A patch made largely of small side chains and exposed backbone gives a binder little to grip, so recognition has to come from close fit and well-placed hydrogen bonds. This site, on a glycolipid transfer protein domain-containing protein from rice (Oryza), posed that problem: two helix ends ran into loops, with alanines and glycines set among arginines, aspartates and a few aliphatic groups.

Target sequence: MAEVQVEVEVGGERRRPLAEYAAELEALSLSVRAAPPLRLKPLVQACHHALAFFDLLGAAFWKTEYAERLVALERAAEAMDNAEELVDRDVATGRVRATGTHSNNLVRVKRGIELKRALFQLMLAQLQMQKQQRVVSFDGSWPPSTRPMQKYINAANGLISYIDELFASRGLTTDF

Starting nanobody: EVQLVESGGGLVQAGGSLRLSCVASGIDVSKYAMAWYRQPPGNERDWVATIARDRLYYADSVKGRFTVSRDNAKNTLYLQMNSLEPEDTATYYCWDQRDNIWGQGTLVTVSS

Structure prediction before any mutation:
């Protein structure tokens, strides 16, 4: 049974199938569930690879700011191993919500994951509508598989929940 | 509206103890991160201690001497200060990290 690959171009020439982005995020989500806390280097790497999704959203100005926050987290990852350590350092000295803090950058990266999840949720809903219409009017094969999109959504849910609980367990919100 | 009212400051000799209180309204101190800061005369505010749910954080200069705690029924934050030194002389402030709200402060003077 053939799968349709949604390919995303990163850096102009190389295309990575959506299944690769989904598998990378899934590995990260499963890793943090099995052995918390969330490691910063794998998070930053996965988010760097997924920057092309801002082009899909038509939000190039968002892409630049998001990339800057990833660079800041990458530098933080040289001194701090994981998200728990990063947040605890900022919580201690009240530097969680201010622009430019590591914790603020982490919340912004989470929001980038939320936007990508929302994109795939919309795309999946649109494809399900088309599939339903084609079943009524077609005498043939089903539309291509949506498994990579659903896998990405599930992995994103896991990471978003983890980050939200990381803040909530320290008496903080992520509404900034 | 969040309001924070500190009390318990005063004059104490070196080696002595004081307990500061911060009565909060408009915020649940059991749910949200709260902190103590101090401002020595003529200086900037310095971080002293933070309580964030079940996590406690202390500045190196006060570890082992100060203890932050709370009474959830009274919605009150405490700072127990032991083995006080003249360098602890400051106005002590309670801080609501969620809303960036400060109390008016309570003066602690530690004499030699």

Every structure here, and every gain, loss or lack of change in binding, was estimated by computation rather than measured. Numbering runs sequentially along each chain and follows no antibody scheme.

The nanobody initially straddled both target segments, D88 to R97 and A168 to T173, using its three CDR loops and framework residues Y37 and W47. Each design was made from the incumbent, the best design so far, and compared with it.

## Design 1: Y32F

Y32F removed the hydroxyl from a CDR1 tyrosine that only grazed target G171 and T173. Predicted binding was essentially unchanged, and the starting design remained the incumbent. F32 still brushed G171, suggesting that the hydroxyl had contributed little.

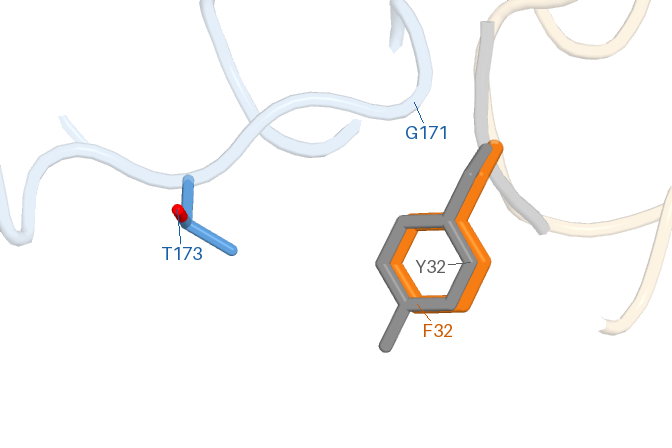
Y32F beside target G171 and T173, with the old side chain gray, the new one orange and target residues blue. The close-ups each come from a single predicted structure, whose polar contacts are dashed; the description keeps to bonds found in a majority of the models.

## Design 2: Q97N

In CDR3, Q97 hydrogen-bonded to the backbone of target V91 and lay against G94 and L172; Q97N shortened it by one methylene. Predicted affinity was lower, and the substitution was dropped. The complex could not be modelled reliably, but the shorter amide may have fallen short of its backbone partner.

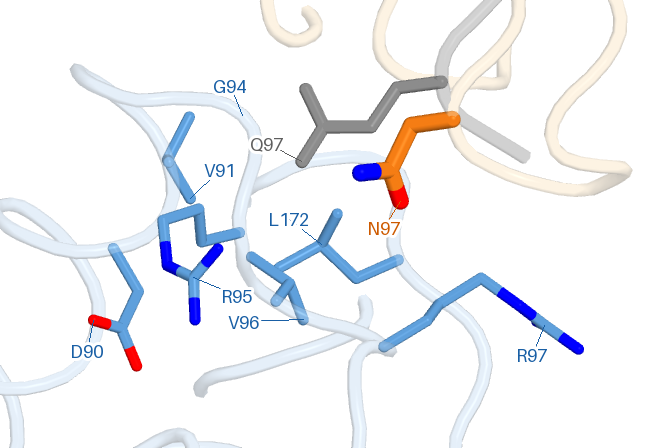
Q97N among target residues including V91, G94 and L172.

## Design 3: R55K

R55K replaced a CDR2 arginine that rested against target R170 despite their like charges. Predicted binding was sharply reduced, so arginine stayed. No dependable binding geometry emerged. Flat guanidinium groups can stack on one another, and lysine perhaps kept the repulsion while losing that fit.

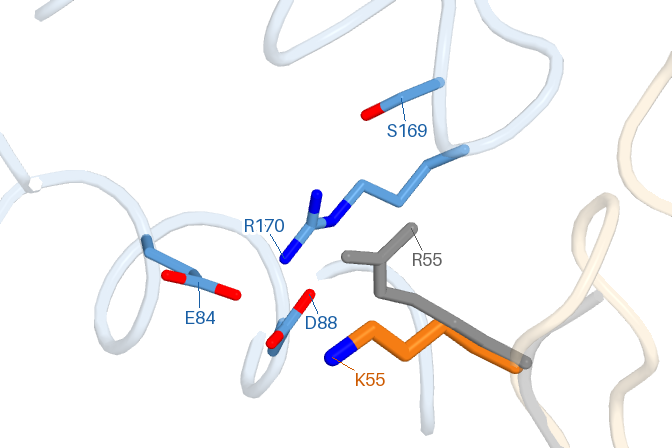
R55K with target E84, D88, S169 and R170.

## Design 4: Y32T

Y32T exchanged the ring skimming target G171 and T173 for a small polar side chain. Predicted affinity stayed about level, and the incumbent stood. T32 lightly touched G171, while binder A33 gained packing against target L172, and binder R98 against L172 and T173. These additions brought no evident benefit.

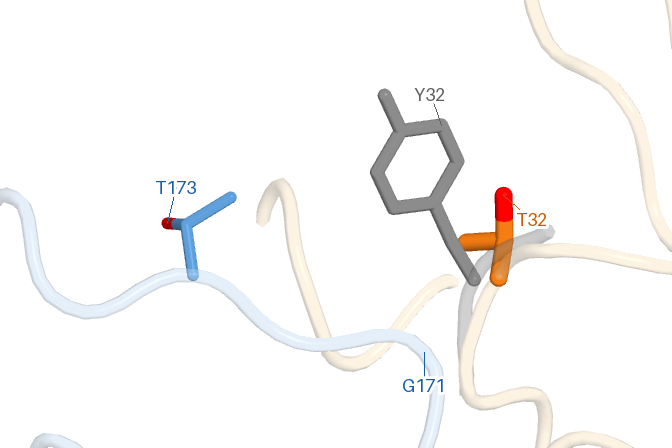
Y32T near target G171 and T173.

## Design 5: A33S and T50V

A33S added a hydroxyl to a CDR1 residue whose backbone hydrogen-bonded to that of target G171. T50V removed one from a CDR2 residue that touched target A92 and hydrogen-bonded to its backbone. The pair gave far lower predicted affinity and was discarded. Valine's inability to make that side-chain bond was a plausible cause, but with two substitutions and no trustworthy structure, neither could be singled out.

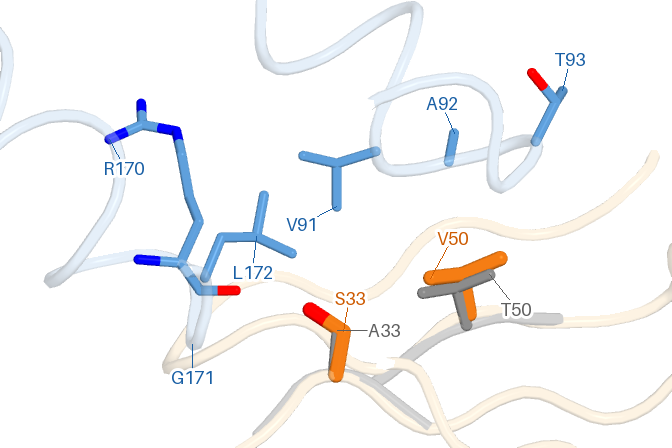
A33S and T50V laid onto the earlier design's pose, near target A92 and G171.

## Design 6: R53L

CDR2 residue R53 hydrogen-bonded to the backbone of target A168 and lay along S169, R170 and G171. R53L left predicted binding about the same and was not adopted. Leucine lost the hydrogen bond but covered the same stretch from S169 to G171, suggesting that packing mattered more here than charge.

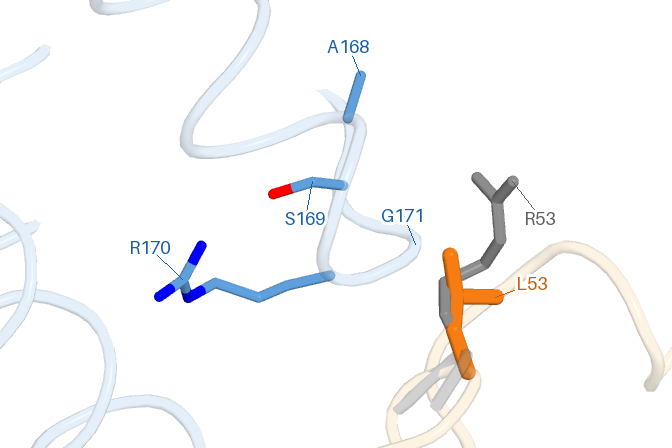
R53L alongside target A168, S169, R170 and G171.

## Design 7: A52L

A52L enlarged a CDR2 alanine that sat against target R170. Predicted affinity was much lower, and alanine was retained. The variant could not be placed with confidence; probably a space suited to a methyl group could not take leucine.

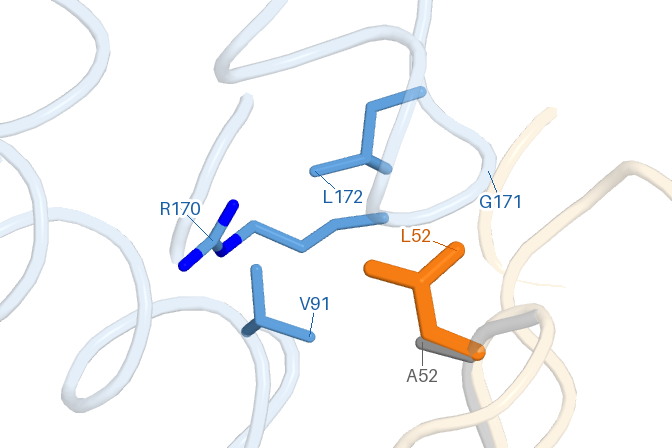
A52L laid onto the earlier design's pose, with target V91, R170, G171 and L172.

## Design 8: T50S

T50S kept the hydroxyl but removed the methyl of the threonine that touched and hydrogen-bonded to target A92. Predicted binding was greatly reduced, leaving the incumbent in place. There was no reliable structure to inspect, but a hydroxyl alone appeared insufficient. The methyl may have filled space or oriented the hydrogen bond.

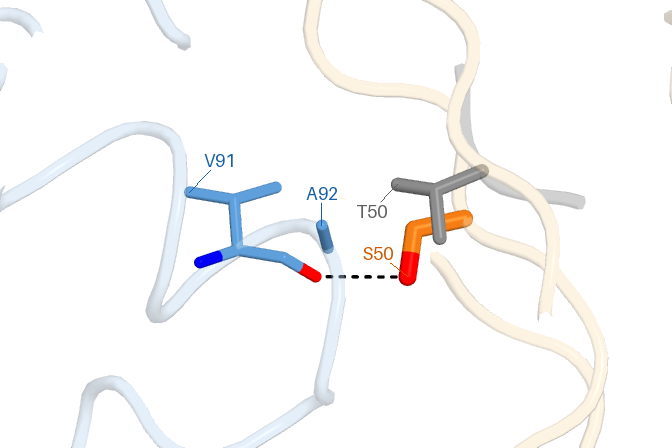
T50S next to target V91 and A92.

## Design 9: R53S

R53S cut back the arginine that ran along target A168 to G171. This design had far lower predicted affinity and was set aside. Its placement was uncertain, but the contrast with leucine suggested that serine was too small to preserve the packing.

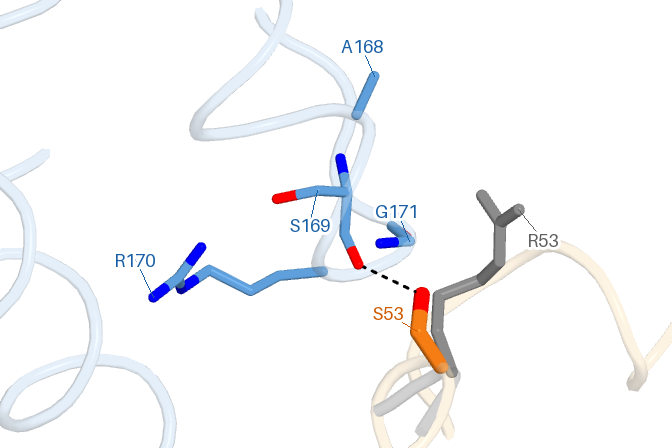
R53S with target A168 through G171.

## Design 10: A52Q and Y57W

A52Q lengthened the alanine beside target R170. Y57W enlarged a CDR2 tyrosine that hydrogen-bonded to target D88 and covered D88, V91 and A92. Together they reduced predicted binding severely, and neither was kept. No convincing complex was obtained. Crowding at binder position 52 would agree with A52L, although tryptophan could also have contributed.

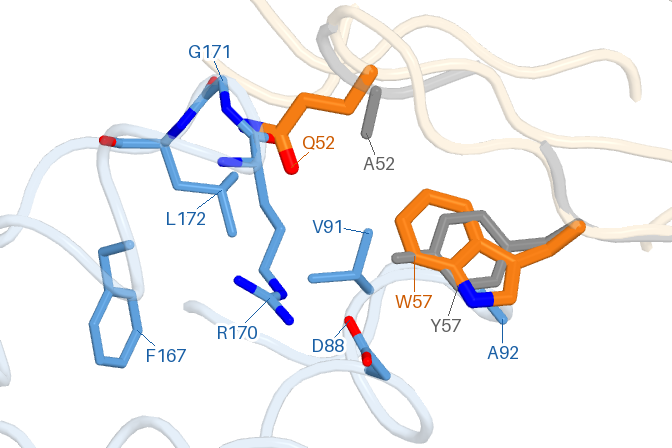
A52Q and Y57W laid onto the earlier design's pose, near target D88, V91, A92 and R170.

## Design 11: Y32H

Y32H put an imidazole where tyrosine had made glancing contact with target G171 and T173. Predicted affinity was higher, and this design became the incumbent. H32 only brushed G171, while binder A33 gained contact with target L172, and binder R98 with L172 and T173. The neutral Y32T had made the same gains, so the contacts did not explain histidine's advantage.

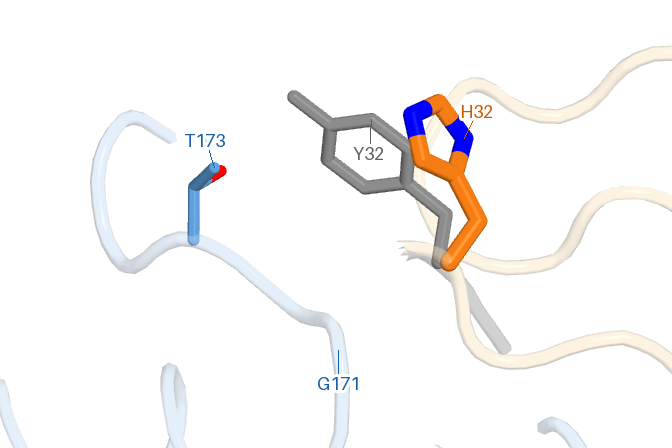
Y32H beside target G171 and T173.

## Design 12: R53M and Q97N

R53M replaced the arginine lying along target A168 to G171, while Q97N shortened the glutamine bonded to the backbone of target V91. Predicted binding was strongly reduced, and the pair was rejected. The binding geometry was unresolved. Q97N had already been unfavorable alone in the starting design, but methionine's share could not be separated.

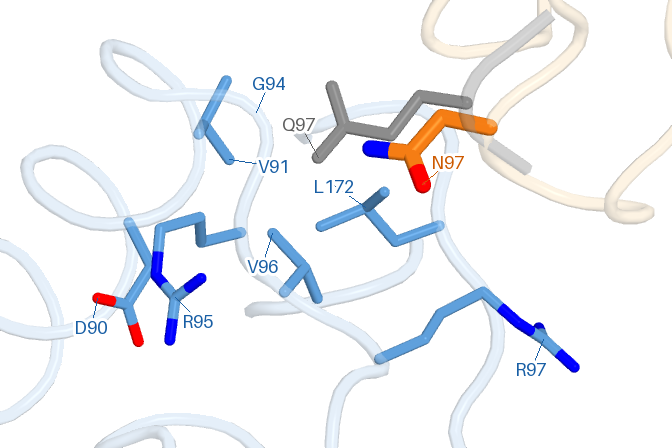
Q97N with surrounding target residues, including V91, G94 and L172.

## Design 13: A33S and W95Y

A33S altered the alanine that bonded to target G171 and now touched L172, and W95Y shrank a CDR3 ring resting on target G94. Predicted affinity hardly moved, so the Y32H incumbent stayed.

S33 kept alanine's contacts, whereas Y95 scarcely reached G94. Binder T50 gained packing against target V91, and binder Q97 gained hydrogen bonds to the backbone of target R95 and V96, possibly offsetting the looser ring contact. Serine's tolerance here hinted that T50V had been the liability in design 5.

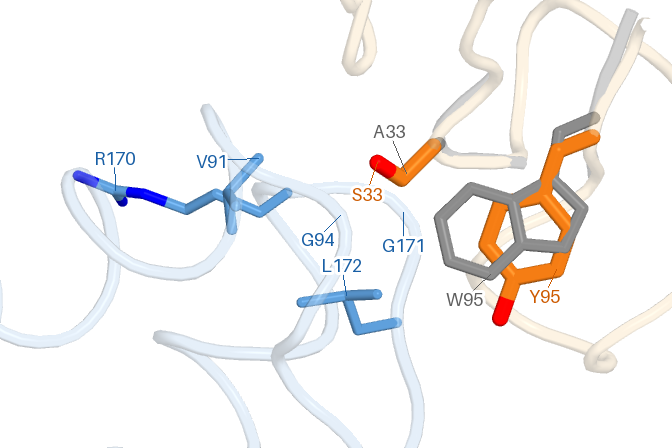
A33S and W95Y near target G94, G171 and L172.

## Design 14: N100E

N100E introduced an acid at a CDR3 position that had no persistent contact with the target. Predicted binding improved, and E100 joined H32 in the incumbent. The glutamate lay against target R97. Opposite charges plausibly helped, although no salt bridge was seen.

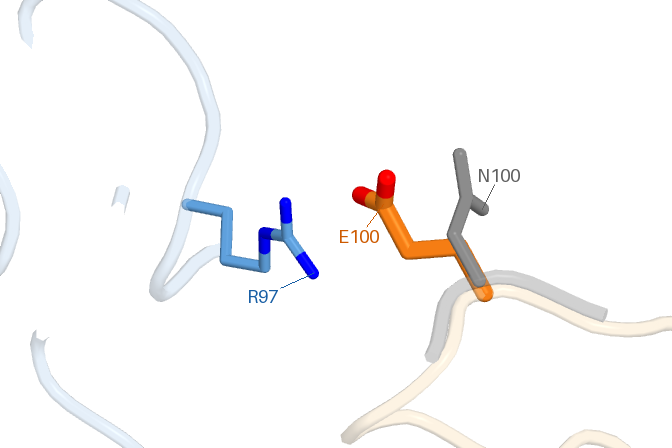
N100E with target R97.

## Design 15: T50S

T50S, now alongside H32 and E100, again trimmed the threonine that contacted target A92. Predicted affinity was far lower, and threonine stayed.

S50 still touched A92 and hydrogen-bonded to the backbone of both V91 and A92. However, binder W95 traded its packing on target G94 for a hydrogen bond to that residue's backbone, and binder Q97 lost contact with target L172. The methyl thus seemed to support a fit that extra hydrogen bonds could not replace.

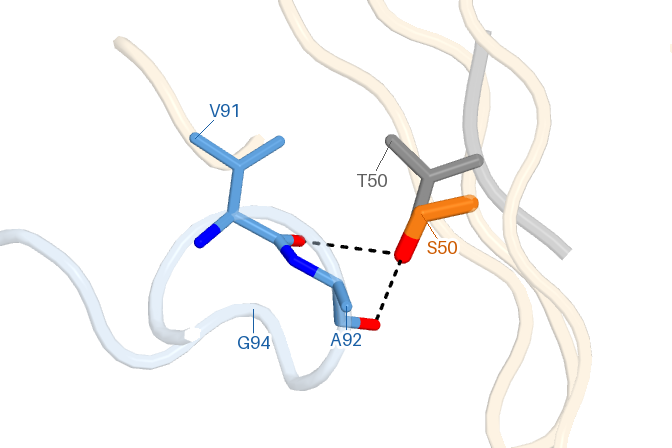
T50S with target V91, A92 and G94.

## Design 16: Y57W and E100K

Y57W replaced the tyrosine bonded to target D88, and E100K reversed the charge beside target R97. Predicted binding was reduced, and the incumbent held.

W57 still covered target D88, V91 and A92 but lacked the hydrogen bond, and K100 remained against target R97. Binder Q97 gained a bond to the backbone of target V96, while binder R98 lost contact with target G171. Charge repulsion or the bulkier ring could each have been responsible.

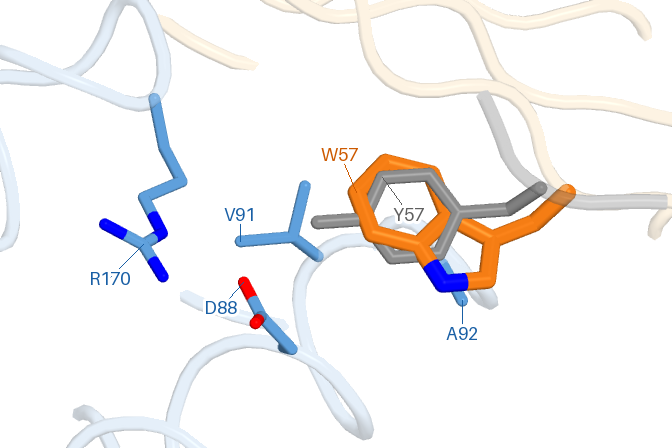
Y57W with target D88, V91, A92 and R170.

## Design 17: Y57F and R98L

Y57F removed the hydroxyl bonded to target D88. R98L replaced a CDR3 arginine that lay against target G171, L172 and T173 and made a backbone hydrogen bond to target R97. Predicted affinity was higher, and both substitutions entered the incumbent.

F57 kept its packing on target D88 and A92 but lost the hydrogen bond and the V91 contact. L98 preserved the backbone bond and the contacts with L172 and T173, while binder E100 no longer touched target R97. Shedding a positive charge near an arginine-rich surface may have helped, but neither substitution was tested alone.

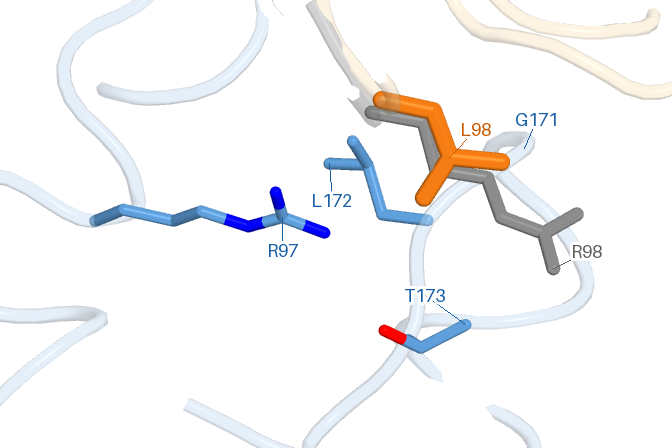
R98L with target R97, G171, L172 and T173.

## What the predictions favored

Design 17 was the best overall, carrying Y32H, Y57F, R98L and N100E. Its predicted affinity was far higher than that of the starting nanobody, although the interface was modelled with only moderate confidence.

Final nanobody: EVQLVESGGGLVQAGGSLRLSCVASGIDVSKHAMAWYRQPPGNERDWVATIARDRLFYADSVKGRFTVSRDNAKNTLYLQMNSLEPEDTATYYCWDQLDEIWGQGTLVTVSS

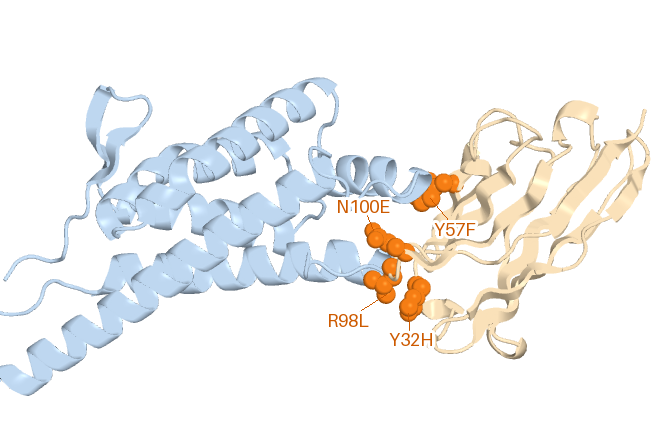
The whole final complex, with the target pale blue, the binder pale orange and side chains that differ from the start as orange spheres.

The predictions favored a binder that hydrogen-bonded to the target's backbone while packing closely around it. Binder Y37 and W47, which were never varied, engaged target T93 and A92. Binder T50 appeared to need both hydroxyl and methyl, and Q97 its full reach. Binder position 33 paired through its backbone with target G171, and W95 covered target G94.

Around target R170, the preferred binder residues were a small alanine at 52, a substantial side chain such as arginine or leucine at 53, and arginine at 55, which in the final model also formed a salt bridge with target D88. Elsewhere on the binder, the predictions favored histidine at 32, glutamate at 100, and phenylalanine at 57 together with leucine at 98.

They argued against serine at 50 or 53, bulk at 52, lysine at 55, asparagine at 97, and tryptophan at 57 combined with lysine at 100. At this site, even conservative substitutions could cost much predicted affinity when they altered a closely fitted side chain.